# Substitutions in a minibinder against a DUF2240 family protein

The target is a DUF2240 family protein from Methanolacinia.

Target sequence: MTLQMTIAAPFRNMGRNRLKKSEIVFYLAIDRHWMNREQAEKVISMADAEGLIRKEGDYFSIPEEFSKIDIPLGYKPSSEIFEKKDPVESLAAAIAEKNGIEINAVISEMNALMEDEFDGNLLPEAAIVILAREYGVGFEEYLDELKKSIGKID

Starting binder sequence: NLAEKFAKIFEEASKSGDVREVLRALFKYVKRKFKDDDDDDKEIQKVLRELFLAFLDFVEEEAQ

Modelled complex:
């Protein structure tokens, strides 16, 4: 939520759905002084990874529905927007929300699948996608982050 | 190549069976192939990661 507000702000301020990386960084770090340049680049990277914006050549584009979010007067991003979001937990929350059950119940089913059928060797990233398929919940937007999560295991 | 072999197996499974069961069967196959106690645990985990990445690639294409 707050990441969406933070990344949408420069697009709203400039009245455009496409901005260069430098324009986004300048707004976040220079105009608003919300963060330093390194943090602004991280916000862009995180927003791209979450599908809030998309890199198109030299520009980043934002879907109209994400740029029209209501940004409260006096909004200032908190440090928690820099916390790394767990894609497994995010998809589990989506499954829970769409089926009207507790996220802890989804996590319990995931853990049981890993233990009962794969002897604890199934990665959570694969397990949660199996559950999403079985619950009929869309998972395509999570796949890039899930794959990156698997690839980071050295 | 191993990723191509996994992808073909998943496509075949989607036609005739439960993809979850095929993933389980492939998991057991990989574990049996590296059953030798002298095998490096890192090598087994590397192959398993390839299997799970191939599974994610397959379900991504299926969802389109």
């Amino acid at each position: 939520m707050t990441l969406q507000m933070t990344i949408a702000a420069p697009f709203r301020n400039m009245g455009r759905n496409r901005l260069k990386k430098s324009e986004i960084v300048f707004y976040l770090a220079i105009d608003r002084h919300w963060m330093n340049r390194e943090q602004a680049e991280k916000v862009i990277s995180m927003a791209d990874a979450e599908g809030l914006i998309r890199k198109e050549g030299d520009y980043f584009s934002i879907p109209e529905e994400f740029s029209k979010i209501d940004i409260p007067l006096g909004y200032k991003p908190s440090s928690e927007i820099f916390e790394k979001k767990d894609p497994v937990e995010s998809l589990a929350a989506a499954i829970a929300e769409k089926n009207g059950i507790e996220i802890n119940a989804v996590i319990s089913e995931m853990n049981a699948l890993m233990e009962d059928e794969f002897d604890g060797n199934l990665l959570p990233e694969a397990a949660i996608v199996i559950l999403a398929r079985e619950y009929g919940v869309g998972f395509e937007e999570y796949l890039d982050e899930l794959k990156k999560s698997i690839g980071k295991i050295d | 190549n191993l990723a191509e072999k996994f992808a073909k197996i998943f496509e075949e499974a989607s036609k005739s069976g439960d993809v979850r069961e095929v993933l389980r069967a492939l998991f057991k196959y990989v574990k049996r192939k590296f059953k030798d106690d002298d095998d490096d645990d890192k090598e087994i985990q590397k192959v398993l990661r390839e299997l799970f990445l191939a599974f994610l690639d397959f379900v991504e294409e299926e969802a389109q």

Every structure and outcome here is computed, and none comes from a measurement.

## The loop around target N121 and the neighboring helices

Trial 1. Binder F27 rests against target F118 and N121, and binder R49 against target I150 and I153. What does F27→Y + R49→K do?

Prediction: Computed binding goes up, and this design becomes the incumbent, the best so far and the base for the next trial. Y27 keeps the ring contacts and adds hydrogen bonds to target D119, N121 and the F118 backbone. K49 hydrogen-bonds to the target backbone at G151 and I153. Either set of bonds could explain the gain.

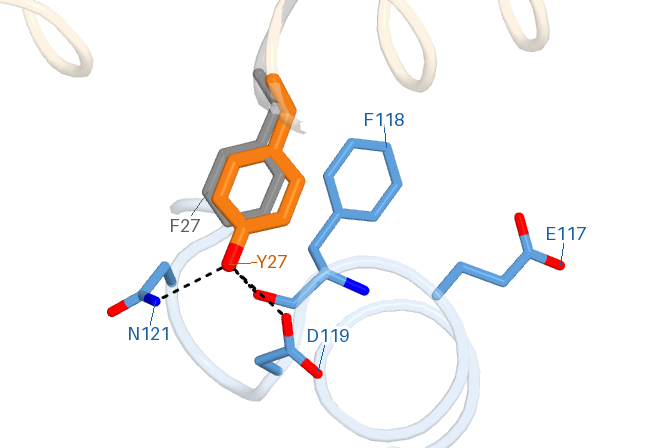
F27→Y beside target E117, F118, D119 and N121, with the old side chain gray, the new one orange and target residues blue. Throughout, dashed lines are the polar contacts of just the one model drawn; a bond that most other predictions lack is treated as absent in the text.

Trial 2. Binder R20 forms salt bridges with target E117 and E134, as binder E60 does with target K147. Binder L53 and L56 both touch target K147 and I150. What follows from R20→N + L53→E + L56→Q + E60→Q?

Prediction: Computed binding drops sharply, and the binder cannot be placed reliably. Making the leucines polar while removing salt bridges probably strips away too much of the interface.

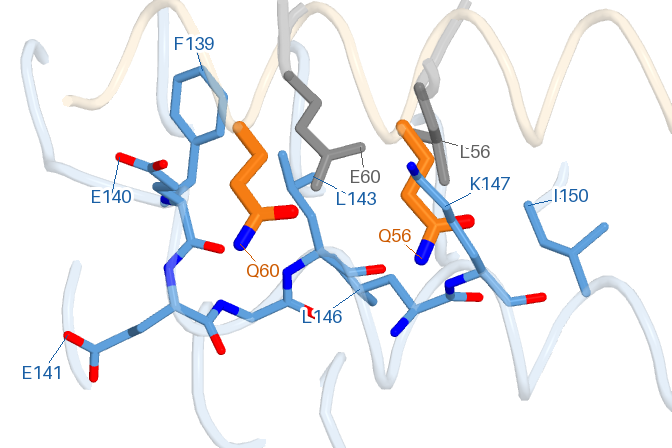
L56→Q + E60→Q laid onto the incumbent's pose, near target L143, L146, K147 and I150.

Trial 3. Binder V22 has no lasting target contact, while binder F52 lies against target N121, L122, L123 and A126. How does V22→A + F52→Y fare?

Prediction: Computed binding rises, and both substitutions join the incumbent. Y52 keeps those contacts and hydrogen-bonds to the backbone of target N121, while A22 stays out of steady contact. The new hydroxyl is the likelier cause, though it is not tested alone.

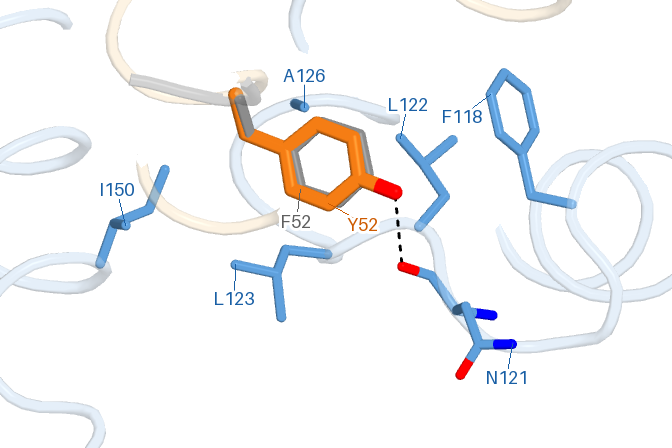
F52→Y among target N121, L122, L123 and A126.

## The charged patch around target E117, R133 and E134

Trial 4. Binder R20 pairs with target E117 and E134, binder K31 with target D119, and binder E62 with target R133. Binder K49 touches target I150 and G151. What about R20→E + K31→H + K49→L + E62→A?

Prediction: The result is a large fall in computed binding. Those salt bridges disappear, E20 pairs with target R133 instead, and the binder shifts position. The new pairing apparently cannot replace the original charge pattern.

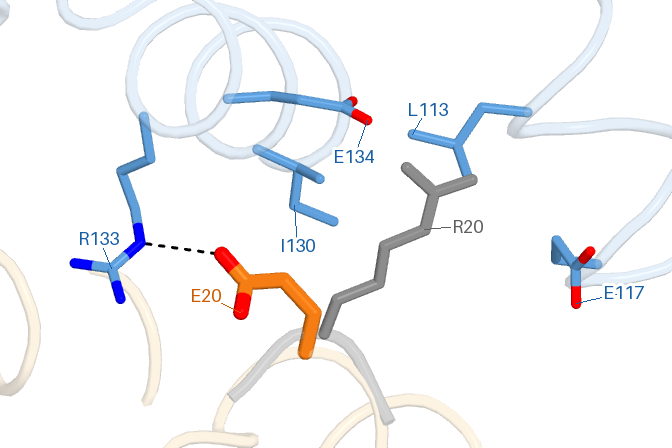
R20→E near target E117, I130, R133 and E134.

Trial 5. Binder R20, K31 and E62 hold those same salt bridges, and binder A63 touches target E140. What comes of R20→K + K31→P + E62→V + A63→L?

Prediction: Computed binding goes far down. K20 touches target L113, E117 and I130 but forms no salt bridge despite its charge. P31 and V62 make no lasting contact, and L63 only grazes target R133. Lost charge pairs probably contribute, and proline may also distort the binder's second helix.

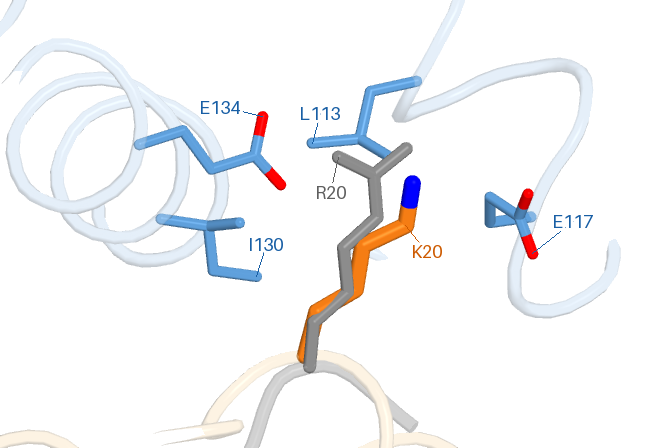
R20→K with target L113, E117, I130 and E134.

Trial 6. Besides their salt bridges, binder R20 touches target I130 and binder E60 touches target L143. How does R20→M + E60→L compare with the incumbent?

Prediction: It lowers computed binding. M20 still meets target I130, and L60 meets target E140 and L143, but neither can form a salt bridge. Nonpolar contact seems an inadequate replacement at one or both sites.

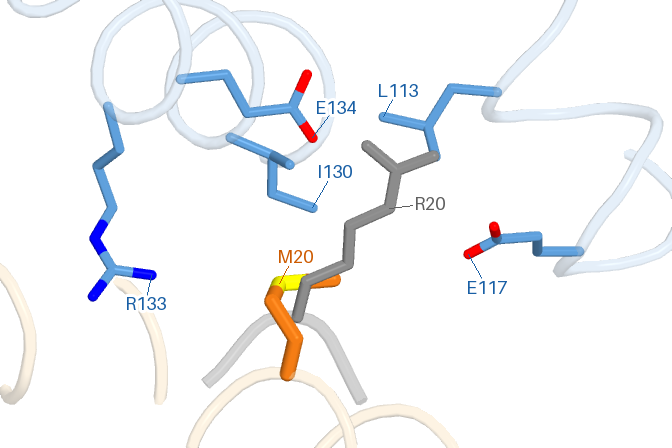
R20→M beside target E117, I130 and E134.

## The target's D119 loop and the surface around F139

Trial 7. Binder Y27 hydrogen-bonds to target F118, D119 and N121. Binder K31, E62 and A63 meet target D119, R133 and E140, respectively. What is the effect of Y27→M + K31→R + E62→I + A63→F?

Prediction: Computed binding falls steeply. R31 preserves the salt bridge to target D119, but M27 touches target F118 and N121 without hydrogen bonds. I62 loses target R133, which F63 now leans on. The missing polar contacts are a plausible cause.

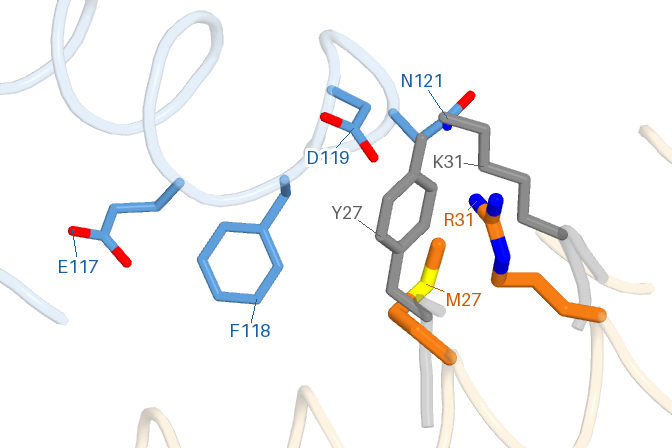
Y27→M + K31→R near target F118, D119 and N121.

Trial 8. Binder E60 pairs with target K147 close to the like-charged D144, and binder A63 touches target E140. Does E60→D + A63→P change anything?

Prediction: Computed binding stays about level, so the incumbent remains. D60 reproduces the glutamate's contacts, while P63 makes no steady contact. The shorter acid seems sufficient, and proline probably disturbs little so near the chain's end.

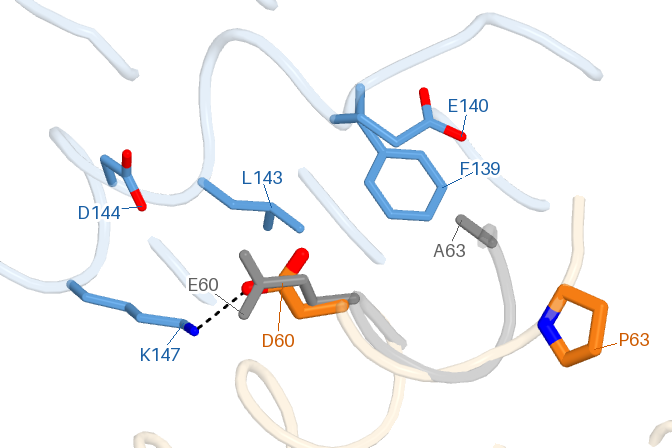
E60→D + A63→P with target E140, L143, D144 and K147.

Trial 9. Binder Y52 hydrogen-bonds to the backbone of target N121, and binder V59 touches target R133 and F139. What happens with Y52→W + V59→I?

Prediction: There is little change in computed binding, and neither substitution is kept. W52 retains the hydrogen bond and also reaches target F118, while I59 adds target V129. Both sites appear to accept extra bulk without clear benefit.

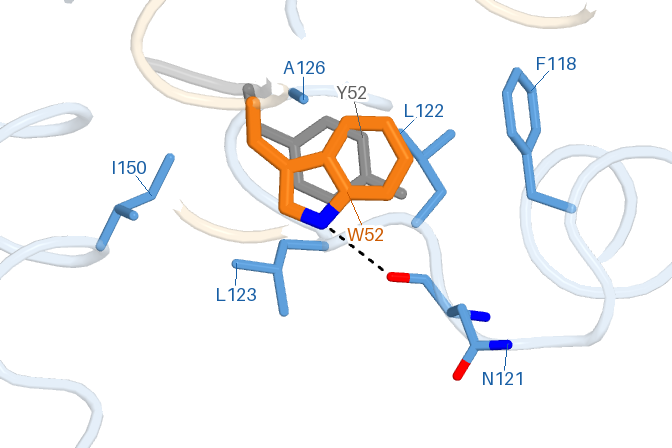
Y52→W among target F118, N121, L122 and L123.

## The binder's second helix and target F118

Trial 10. Binder R20 bridges to target E117 and E134, while binder Y27 bonds to target F118, D119 and N121. Where does R20→H + Y27→S lead?

Prediction: Computed binding goes down. H20 keeps only target I130, S27 scarcely reaches its former partners, and binder K31 loses its bridge to target D119. Histidine is mostly uncharged and serine is short, which may explain why neither fills the old role.

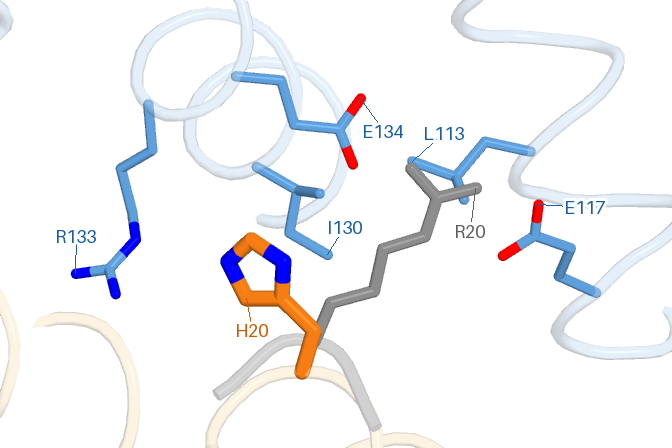
R20→H near target E117, I130 and E134.

Trial 11. Between binder R20 and Y27, with their polar contacts, L23 touches target F118. Binder V59 meets target R133 and F139. What does R20→Q + L23→F + Y27→L + V59→I bring?

Prediction: Computed binding declines. F23 spreads onto target L122 and A126, I59 keeps the valine's partners, and Q20 hydrogen-bonds to target E117. These contacts apparently fail to offset losing the arginine's salt bridges and the tyrosine's hydrogen bonds.

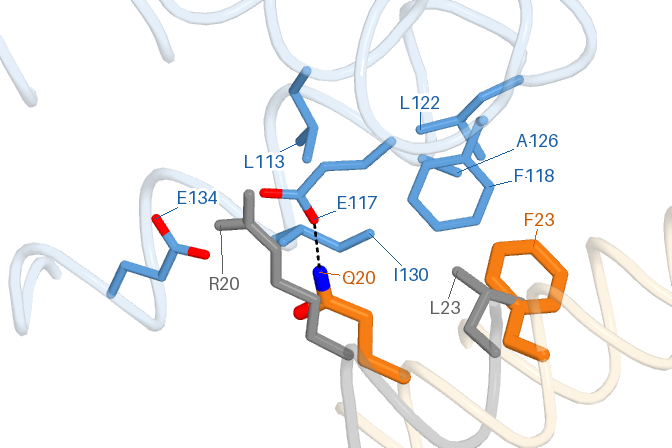
R20→Q + L23→F beside target E117, F118, L122, A126 and I130.

## The nonpolar surface around target V129

Trial 12. Binder F55 covers target A126, V129 and I130, and binder L56 meets target V129, L146 and K147. How does the design respond to F55→E + L56→N?

Prediction: Computed binding plunges, and no dependable bound arrangement emerges. Burying charged or polar groups against this largely hydrophobic surface is probably costly, since they give up water with few partners to replace it.

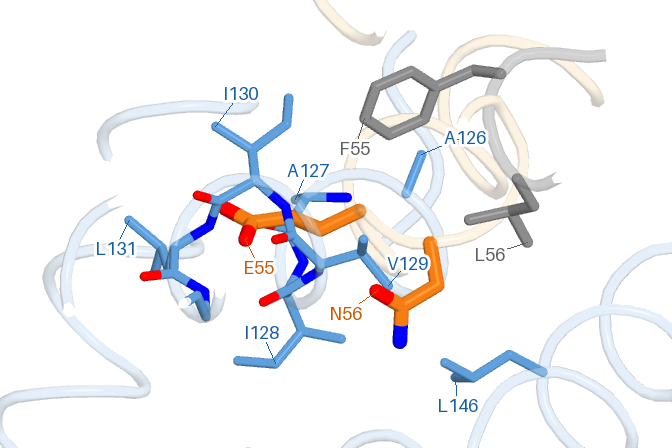
F55→E + L56→N laid onto the incumbent's pose, near target A126, V129, I130 and L146.

Trial 13. Binder L48 grazes target N121, and binder K49 touches target I150 and G151. Binder F55 covers target V129, while binder E60 pairs with target K147. What results from L48→R + K49→Q + F55→W + E60→K?

Prediction: Computed binding is much lower, and the binder's placement is uncertain. K60 may repel target K147, and W55 may crowd the interface, but neither effect is isolated.

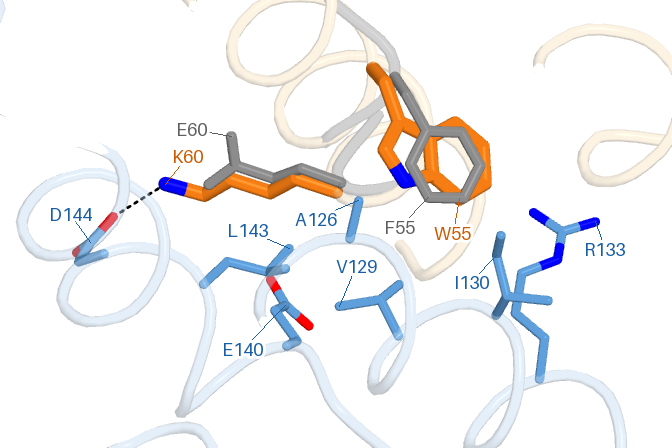
F55→W + E60→K with target A126, V129, I130, L143 and D144.

Trial 14. Binder R20 pairs with target E117 and E134, binder L23 touches target F118, and binder L48 brushes target N121. Binder V59 meets target R133 and F139. What about R20→P + L23→Y + L48→E + V59→M?

Prediction: A steep drop in computed binding follows, with no trustworthy structure from which to read contacts. P20 is one suspect, since it removes the positive charge and may disturb its helix.

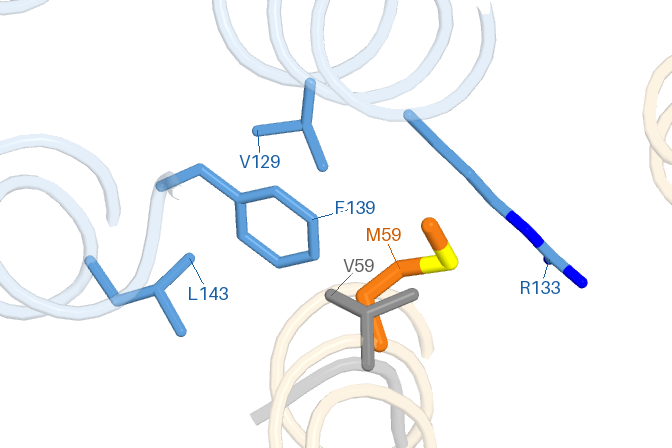
V59→M near target V129, R133, F139 and L143.

Trial 15. Binder G17, K28 and I44 have no lasting target contact, and binder V59 meets target R133 and F139. How does G17→V + K28→F + I44→F + V59→M fare?

Prediction: Computed binding goes up, making this the incumbent. M59 adds contact with target V129, F28 and F44 only brush the target, and V17 makes no steady contact. Target R133 now pairs with binder D18 instead of E62, and binder R24 hydrogen-bonds to the backbone of target E117. The gain may come from methionine's reach or from these indirect adjustments. It also suggests that M59 alone does not explain trial 14.

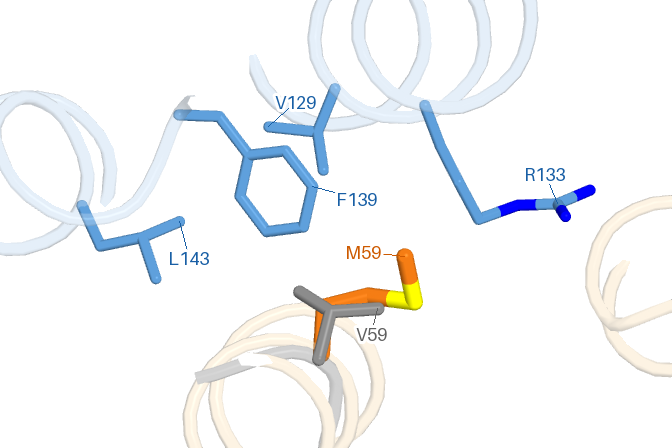
V59→M among target V129, R133, F139 and L143.

## Contacts with target N121 and K147

Trial 16. Binder Y27 hydrogen-bonds to target F118, D119 and N121, and binder A63 now touches target F139. What does Y27→W + A63→M do?

Prediction: It takes computed binding down. W27 lies against the same residues without the hydrogen bonds, while M63 touches target F139 and E140. A larger ring seems not to replace tyrosine's hydroxyl, although M63 could also contribute.

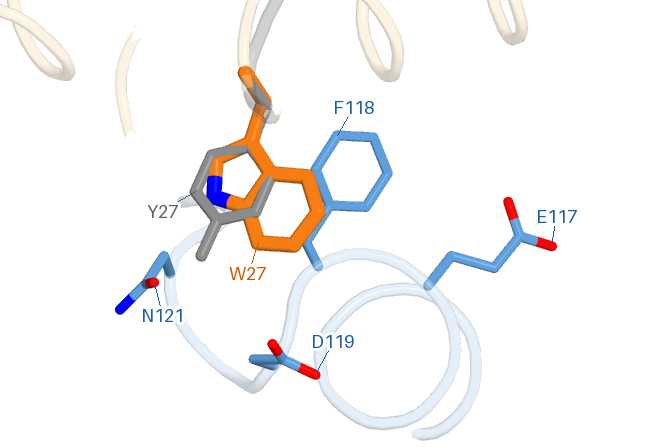
Y27→W beside target F118, D119 and N121.

Trial 17. Binder L23 touches target F118, binder Y52 lies along target N121 to L123, and binder D57 and E60 both pair with target K147. What follows from L23→W + Y52→E + D57→Q + E60→P?

Prediction: Computed binding falls far below the incumbent's, leaving no reliable pose. Losing the ring at 52, removing the acids and putting proline within a helix could each play a part.

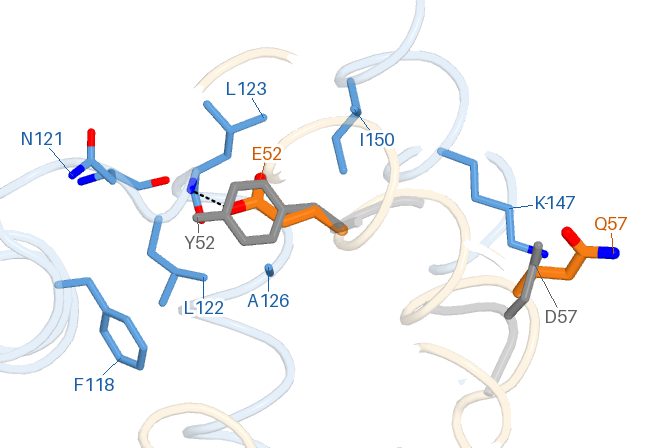
Y52→E + D57→Q with target N121, L122, L123 and K147.

Trial 18. Binder D41 has no steady partner on the target, and binder Q45 skims target N121. What comes of D41→R + Q45→L?

Prediction: Computed binding is essentially unchanged, and the incumbent stands. R41 hydrogen-bonds to target N121, which L45 only skims. A bond at the interface's edge may gain little over bonding to water.

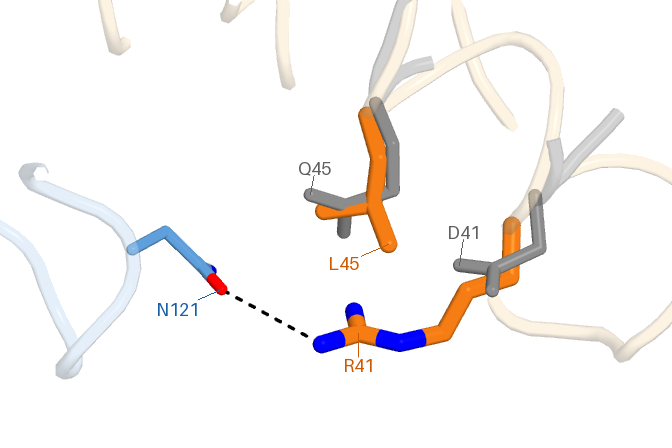
D41→R + Q45→L near target N121.

## The interface as a whole

The best design comes from trial 15, with computed binding far above that of the start. It carries G17→V + V22→A + F27→Y + K28→F + I44→F + R49→K + F52→Y + V59→M.

Final binder sequence: NLAEKFAKIFEEASKSVDVREALRALYFYVKRKFKDDDDDDKEFQKVLKELYLAFLDFMEEEAQ

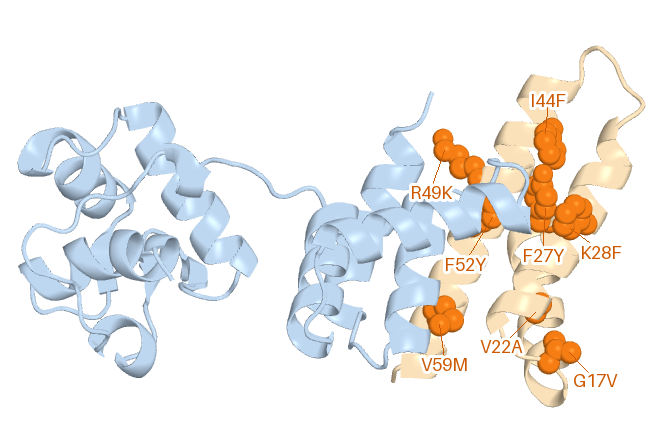
The final complex, with the target pale blue, the binder pale orange and the side chains that differ from the start as orange spheres.

The predictions favor a hydrophobic center, with binder L53, F55, L56 and M59 covering the target surface around V129, I130, F139, L146 and I150. Beside it, they favor aromatic side chains that also hydrogen-bond to the target's N121 loop: tyrosine at binder position 27, and tyrosine or tryptophan at 52. Around the edge, they favor complementary charges: arginine at 20 for target E117 and E134, a positive residue at 31 for target D119, acids at 57 and 60 for target K147, and an acid within reach of target R133.

Because every trial combines substitutions, these individual preferences are inferences. The changes to avoid are those that accompany lower computed binding: polar residues in the center, replacement of binder R20 or Y27, removal of the edge salt bridges, and proline in the contact helices anywhere but the very end of the chain.